Side-chain substitutions in a minibinder against flagellar protein FlgN

The target is flagellar protein FlgN: MSVKIIIEELHRLYGLHEQLLKLSKDKTEMLKSNEIDALSEVLNLEQKYIQAISQLEEKRIEATVQFLQSDQSPTITACIEKAEGKDQKELISLYEKLNGIMVELKDVNELNKQLIQQSLQFISLTFDLVNPNKENMNYGQNGLESSKPKQQRALFDSKA

The starting design is a 70-residue minibinder: MTKEEQIEALKREGRALIAKWESFDQQAEESLVANGGYNTPRYHKLPLLMDQTRVKFVRIHDRVEEIANS

Predicted structure:
């Protein structure tokens, strides 16, 4: 099967990753602003791109196995080693572009994870403090020590 | 079900969501190490699952606040 099919699928994979990166950057802003409904909408769209990437990656792997005549290590690098001329140059270019956008995506995902961890810690503290029954004696014995640590001025001063 | 029972059930669900988020985080780290950070659909899916779990947790938190103030 022609390497040109693999090249076409890699072009489409790159385009889908560009959209995923844009959505991941949009998530950063929504996490900073705690816009849960807006975030939920972005996540629905992100899911569609991830599904499309998964389906296209399966097709690329199938085309790669046929091109290499082997299902052992059906990588883009293996396609580059076998390909020649213009097709090889295009595979190298696409491989470099995909690696580059994955580095950007990794960086954005790390930032987003840090924002989520901060948010979960903050909300979790207030979540545990909501007490529907004030007659609970565990609060009375250990509540001073539990309520004493870890409360930050930012919890009271930052109403964002 | 009383207010207190509803809130305690929601608190249990919220704690389970935090644990789930932490499990997805560990899976994402393991997937990144195993695959060099690219070319697995699982790597792309795990941040989505984590973000979805956060949305669910925030909504449970809002529900607990609503019941507590009603």
């Amino acid at each position: 099967m022609s390497v040109k099919i693999i090249i076409e699928e890699l072009h489409r994979l790159y385009g889908l990753h560009e959209q995923l990166l844009k959505l991941s950057k949009d998530k950063t802003e929504m996490l900073k602003s705690n816009e849960i409904d807006a975030l939920s909408e972005v996540l629905n769209l992100e899911q569609k791109y991830i599904q499309a990437i998964s389906q296209l990656e399966e097709k690329r792997i199938e085309a790669t196995v046929q091109f290499l005549q082997s299902d052992q290590s059906p990588t883009i690098t293996a396609c580059i080693e076998k390909a020649e001329g213009k097709d090889q140059k295009e595979l190298i270019s696409l491989y470099e572009k995909l690696n580059g956008i994955m580095v950007e995506l990794k960086d954005v995902n790390e930032l987003n994870k840090q924002l989520i961890q901060q948010s979960l810690q903050f909300i979790s503290l207030t979540f545990d403090l909501v007490n529907p029954n004030k007659e609970n004696m565990n609060y009375g014995q250990n509540g001073l020590e539990s309520s004493k640590p870890k409360q930050q001025r930012a919890l009271f001063d930052s109403k964002a | 079900m009383t207010k207190e029972e509803q809130i305690e059930a929601l608190k249990r669900e919220g704690r389970a969501l935090i644990a789930k988020w932490e499990s997805f985080d560990q899976q994402a780290e393991e997937s990144l190490v195993a695959n060099g950070g690219y070319n697995t659909p699982r790597y792309h899916k795990l941040p989505l699952l984590m973000d979805q779990t956060r949305v669910k947790f925030v909504r449970i938190h809002d529900r607990v606040e609503e019941i507590a103030n009603s």

Every structure and binding outcome described here comes from computation, and none from measurement.

Trial 1 makes N39K+L48I, and with this pair the binder is predicted to hold the target far less firmly than the starting design does. Binder loop residue 39 trades a glancing contact with target E57 for one with M102. In helix 2, isoleucine meets the same target residues as leucine did: L43, E46, Q47 and I50. Elsewhere, binder Y38 and Y43 leave target M102, and binder H44 loses its hydrogen bond to target H17. These losses may explain the decline, but neither substitution can be blamed alone.

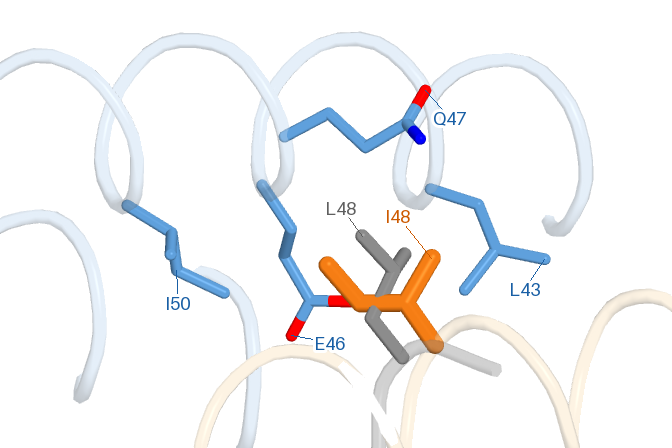
L48I is shown with the old side chain in gray, the new one in orange, and target L43, E46, Q47 and I50 in blue. In every panel, a dashed line is a polar contact in that particular model; the discussion ignores those that don't recur across predictions.

Trial 2 places E29Y in helix 1, and the variant's predicted affinity sinks below the running best, still the starting design. Glutamate forms a salt bridge with target K113, although it also lies near the like-charged E110. Tyrosine finds no lasting partner. An aromatic ring may be poorly suited to this charged patch.

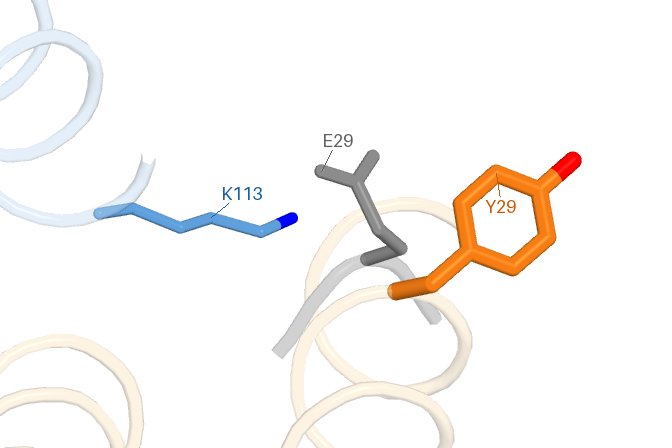
E29Y is shown beside target K113.

Trial 3 introduces P47V in helix 2, and the modelled bond with the target is far stronger than in the running best. Both residues rest against target N109, so the direct contact does not explain the gain. Proline lacks the amide hydrogen used in helical hydrogen bonding, and replacing it may let the helix and preceding loop settle differently. Consistent with this, binder Y38 gains a hydrogen bond to target E57, while binder N39 takes over from Y43 and H44 against target M102. P47V is carried forward.

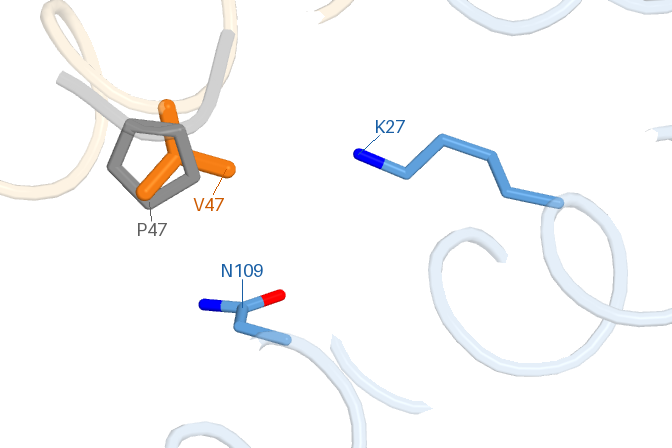
P47V is shown with target K27 and N109.

Trial 4 combines L48Y+V64K, both in helix 2. Bearing these substitutions, the binder is expected to bind with about unchanged strength. Y48 keeps target L43, Q47 and I50 but loses E46, and K64 lies against target F127 as valine did. The binder shifts on the target, making some contacts and breaking others, perhaps in even exchange. Neither substitution is kept.

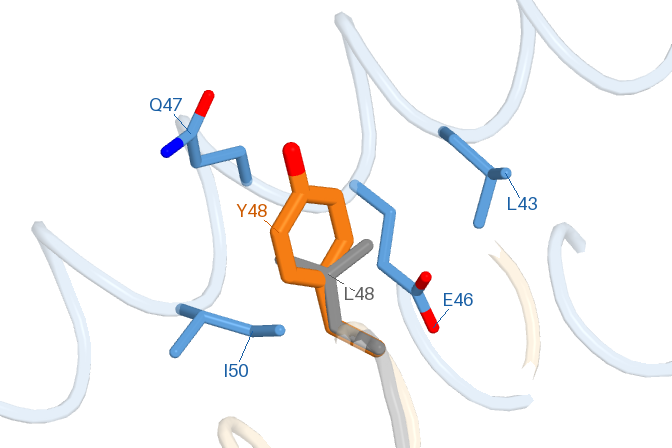
L48Y is shown among target L43, E46, Q47 and I50.

Trial 5 makes F57Y in helix 2, with which the binder is predicted to hold the target about as firmly as the running best. Either ring lies against target L120, I123 and F127. This hydrophobic patch appears to tolerate the added hydroxyl without rewarding it, and phenylalanine stays.

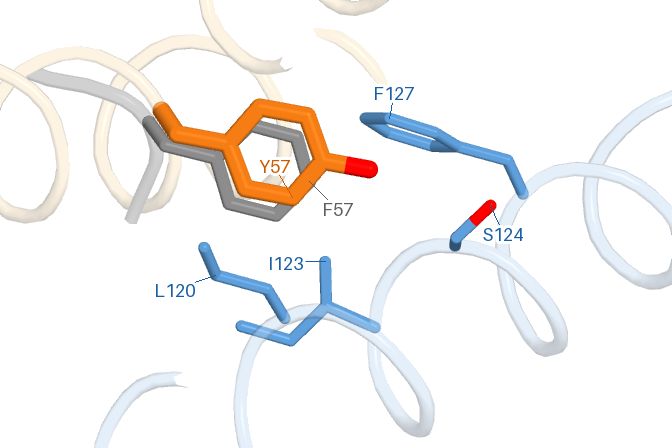
F57Y is shown with target L120, I123, S124 and F127.

Trial 6 tests Y43S, and the variant's computed affinity falls below the running best. There, the tyrosine reaches from helix 2 to form a hydrogen bond with target N109, whereas the much shorter serine makes no stable contact. Binder D25, L32 and Y38 also lose interactions with target K113, K106 and E57, respectively, suggesting that the tyrosine helps seat the surrounding interface.

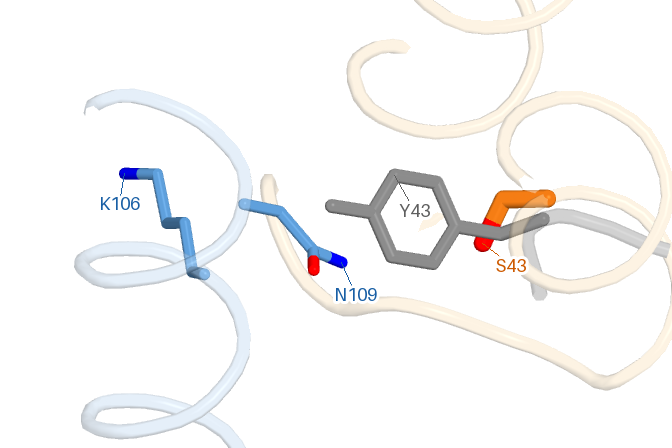
Y43S is shown near target K106 and N109.

Trial 7 pairs V58I+A68S in helix 2, and the predicted bond with the target is weaker than in the running best. Isoleucine touches target I36 just as valine did, and position 68 has no persistent contact in either form. The contacts leave the loss unexplained. Extra bulk at 58 and serine's lower helix propensity are both possible causes.

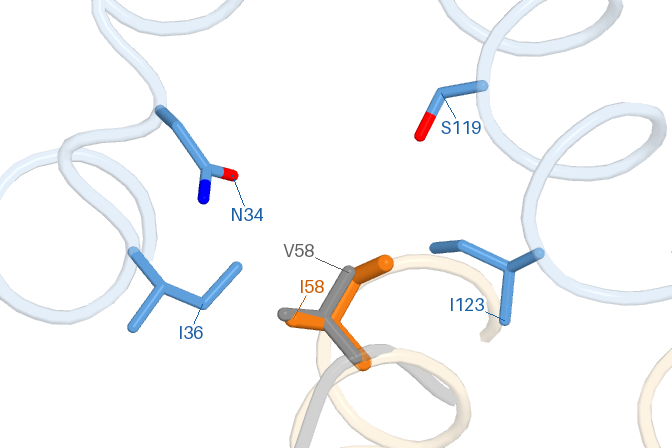
V58I is shown with target N34, I36, S119 and I123.

Trial 8 introduces D51L in helix 2. Bearing this substitution, the binder is predicted to bind far less strongly. Aspartate forms a salt bridge with target K27 and touches L43, with the like-charged E46 nearby. Leucine makes nonpolar contact with target K27, L43 and I116 but cannot pair with the lysine's charge, and binder Y38 loses its hydrogen bond to target E57. The salt bridge seems to be worth more than the added packing and the relief of repulsion.

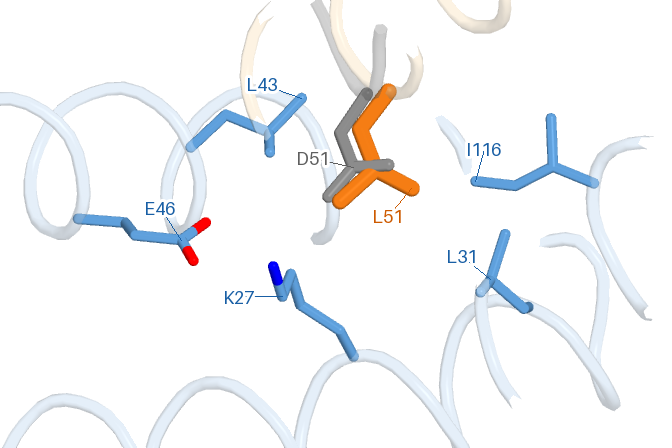
D51L is shown among target K27, L31, L43, E46 and I116.

Trial 9 makes R54Y in helix 2, and with it the modelled binder holds the target more firmly. Arginine lies against target L31 and I116. Tyrosine keeps both, adds target L39, S119 and L120, and forms a hydrogen bond to S119. A largely hydrophobic site containing a serine plausibly suits a ring tipped with a hydroxyl better than a flexible, charged side chain. R54Y joins P47V in the running best.

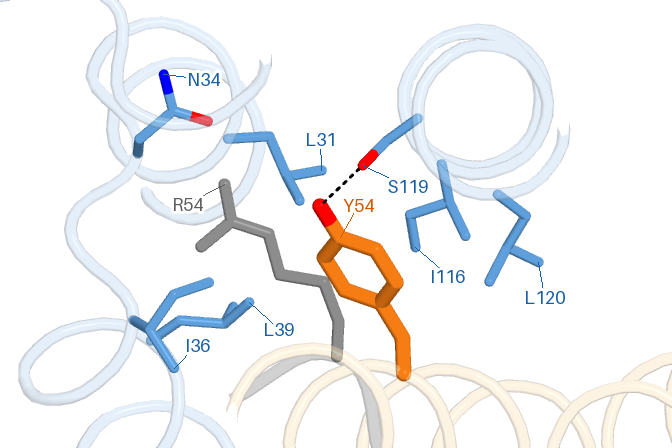
R54Y is shown with target residues including L31, L39, I116, S119 and L120.

Trial 10 combines E29L+N69L, and the variant's predicted affinity stays roughly level with the running best. Position 69, in the binder's tail, has no regular partner before or after. Leucine at 29 gives up both the attraction to target K113 and the repulsion from E110, which may offset each other. The decline with E29Y may therefore reflect more than a missing salt bridge. The pair is not kept.

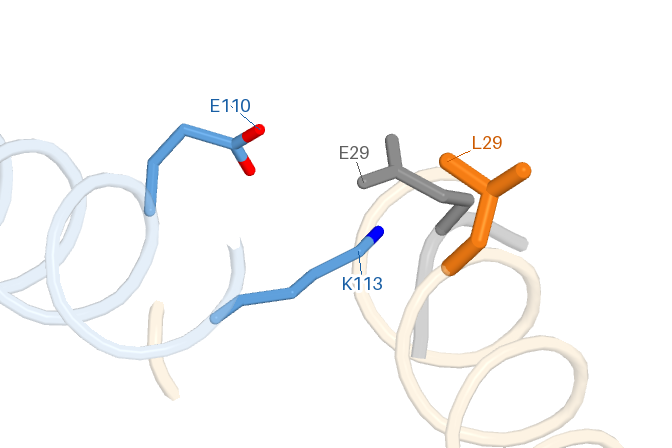
E29L is shown beside target E110 and K113.

Trial 11 tests N39L+F57I, and the computed bond with the target is stronger than in the running best. In the binder's loop, leucine gives up asparagine's hydrogen bond to the backbone of target M102 but nestles against both M102 and L105, a good chemical match. Isoleucine at 57 keeps target L120 and I123 while releasing F127. Binder R15 now meets F127 and forms a salt bridge with target D128, and binder K11 gains contact with target V130. The credit cannot be divided, and both substitutions are carried forward.

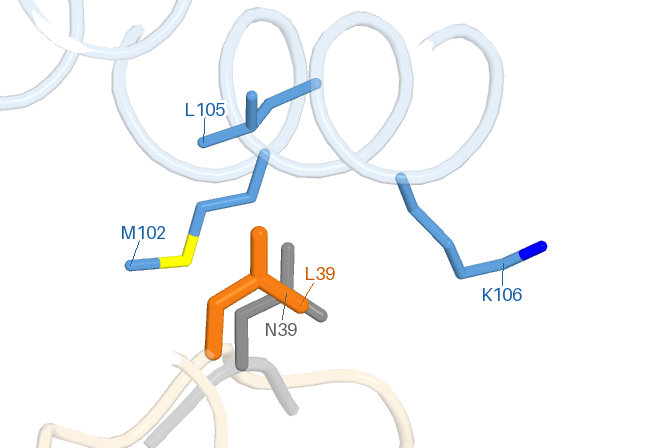
N39L is shown with target M102, L105 and K106.

Trial 12 places K11L in helix 1. Bearing this substitution, the binder is expected to bind with essentially unchanged strength. Lysine lies along target F127 and V130 and donates hydrogen bonds to their backbone. Leucine cannot make those bonds, but it keeps both packing partners and adds target N131, while binder E8 gains a hydrogen bond to target N133. Gains and losses seem to balance, and lysine stays.

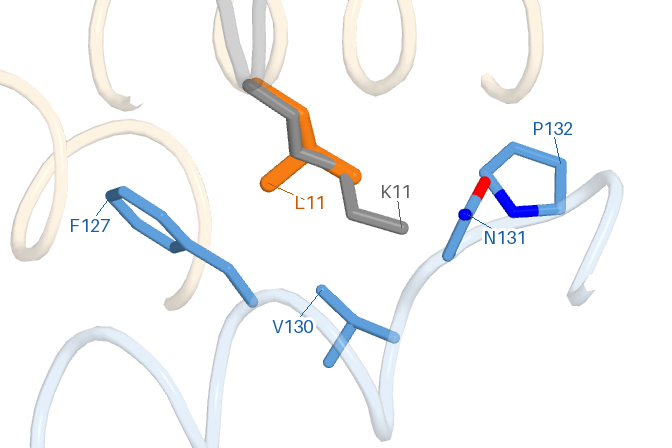
K11L is shown with target F127, V130, N131 and P132.

Trial 13 makes K11M+L32Y in helix 1, and the binder is predicted to hold the target about as firmly as the running best. Methionine behaves much like leucine at 11, exchanging the backbone hydrogen bonds for contact with target N131. Tyrosine at 32 leans on target K106 as leucine did, so its larger ring finds no new partner. Neither is retained.

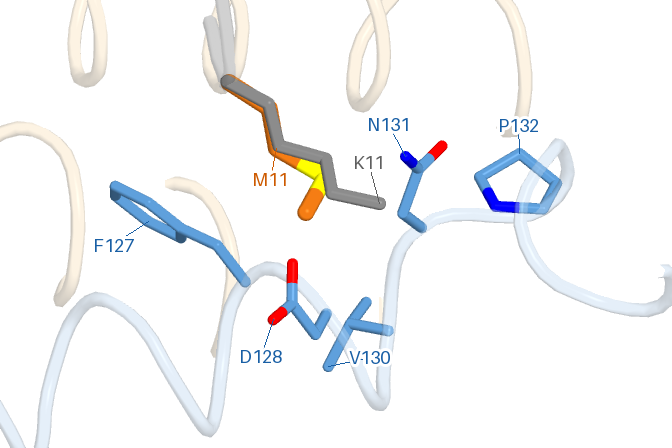
K11M is shown near target F127, D128, V130, N131 and P132.

Trial 14 pairs I18L+Q52A, and the variant's modelled affinity remains about level with the running best. In helix 1, residue 18 goes from grazing target L120, S124 and F127 to resting on L120. In helix 2, alanine only brushes target L43, where glutamine made fuller contact. Binder R15 also loses its hold on target F127 and D128. Opposing effects could be hidden within this pair, which is set aside.

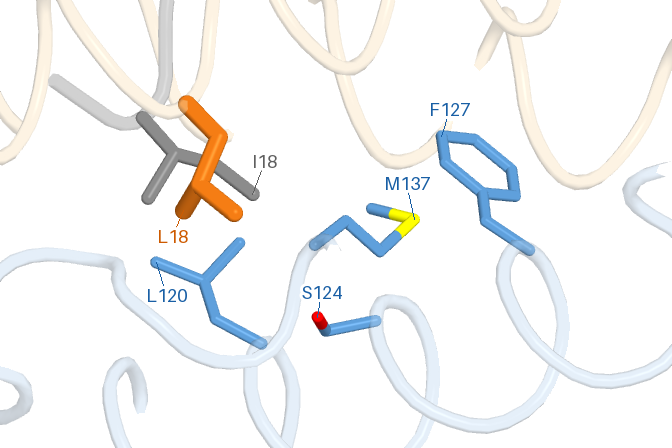
I18L is shown with target L120, S124, F127 and M137.

Trial 15 combines H44L+K45Q in helix 2, and the predicted bond with the target is about as strong as in the running best. Leucine preserves histidine's contacts with target L20, I50 and I53 without its hydrogen bond to H17, and glutamine only skims target Q47 and I50, where lysine sat against I50. Filling the hydrophobic site at 44 may matter more than the hydrogen bond. The running best is unchanged.

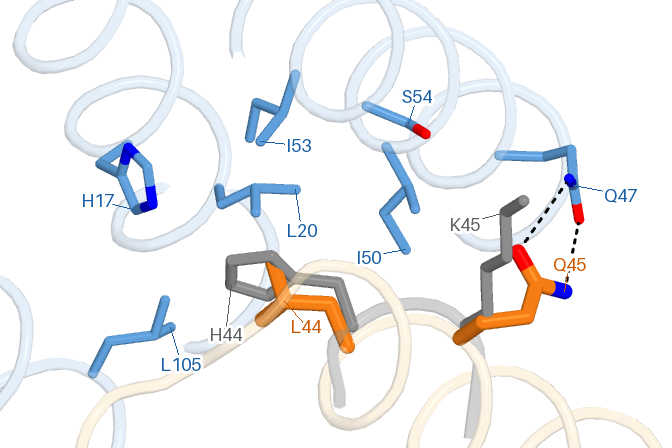
H44L+K45Q is shown with target residues including H17, L20, Q47, I50 and I53.

Trial 16 introduces H61Y in helix 2, and the binder bearing it is computed to bind with much the same strength. Histidine touches target I123 and F127, and tyrosine extends the contact to F122 and T126. The broader footprint brings no clear benefit, for reasons the contacts do not reveal, and histidine stays.

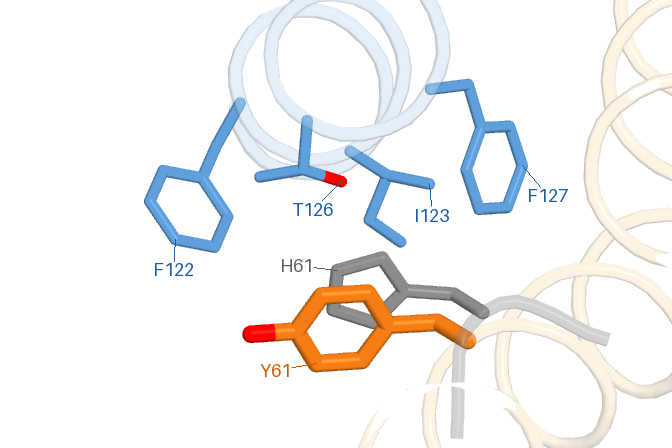
H61Y is shown with target F122, I123, T126 and F127.

The best design overall is that of trial 11, which carries N39L+P47V+R54Y+F57I. It is predicted to bind far more strongly than the starting design, and its interface is modelled with confidence. Its sequence is: MTKEEQIEALKREGRALIAKWESFDQQAEESLVANGGYLTPRYHKLVLLMDQTYVKIVRIHDRVEEIANS

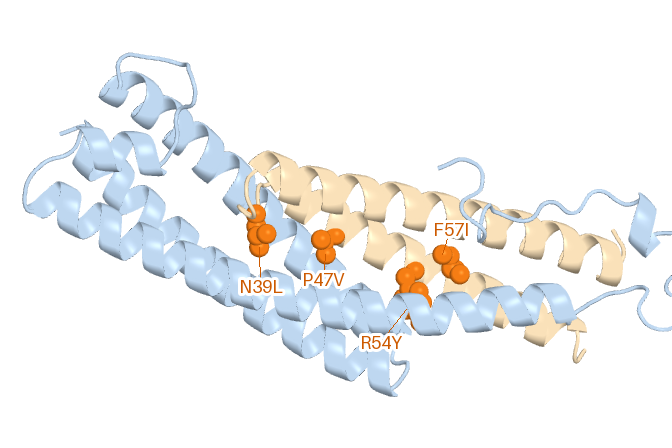
The whole final complex is shown with the target in pale blue, the binder in pale orange, and the side chains that differ from the start as orange spheres.

Against FlgN, the predictions favor a largely hydrophobic face on binder helix 2, with a few well-placed polar groups. The clearest preferences, each from a single substitution, are valine over proline at 47, tyrosine at 54 for the site around target L31, I116 and S119, aspartate at 51 opposite target K27, and tyrosine at 43 within reach of target N109. Leucine at 39, against target M102 and L105, is favored together with isoleucine at 57, against target L120 and I123. Binder H44, L48 and V58 supply further packing. Binder W21 on target I116 and L120, and the salt bridges from binder D25 and R59 to target K113 and D37, also belong to the modelled interface, though no trial varies them.

The predictions disfavor replacing the charge at binder position 51 with leucine, shortening 43 to serine and placing tyrosine at 29, as well as the pairs N39K+L48I and V58I+A68S. Positions 11, 44 and 61 accept the alternatives tried, which preserve their nonpolar contacts, but gain nothing clear from them. Touching more of the target is thus not enough: the favored designs add packing while keeping the polar partners of target K27 and N109 in place.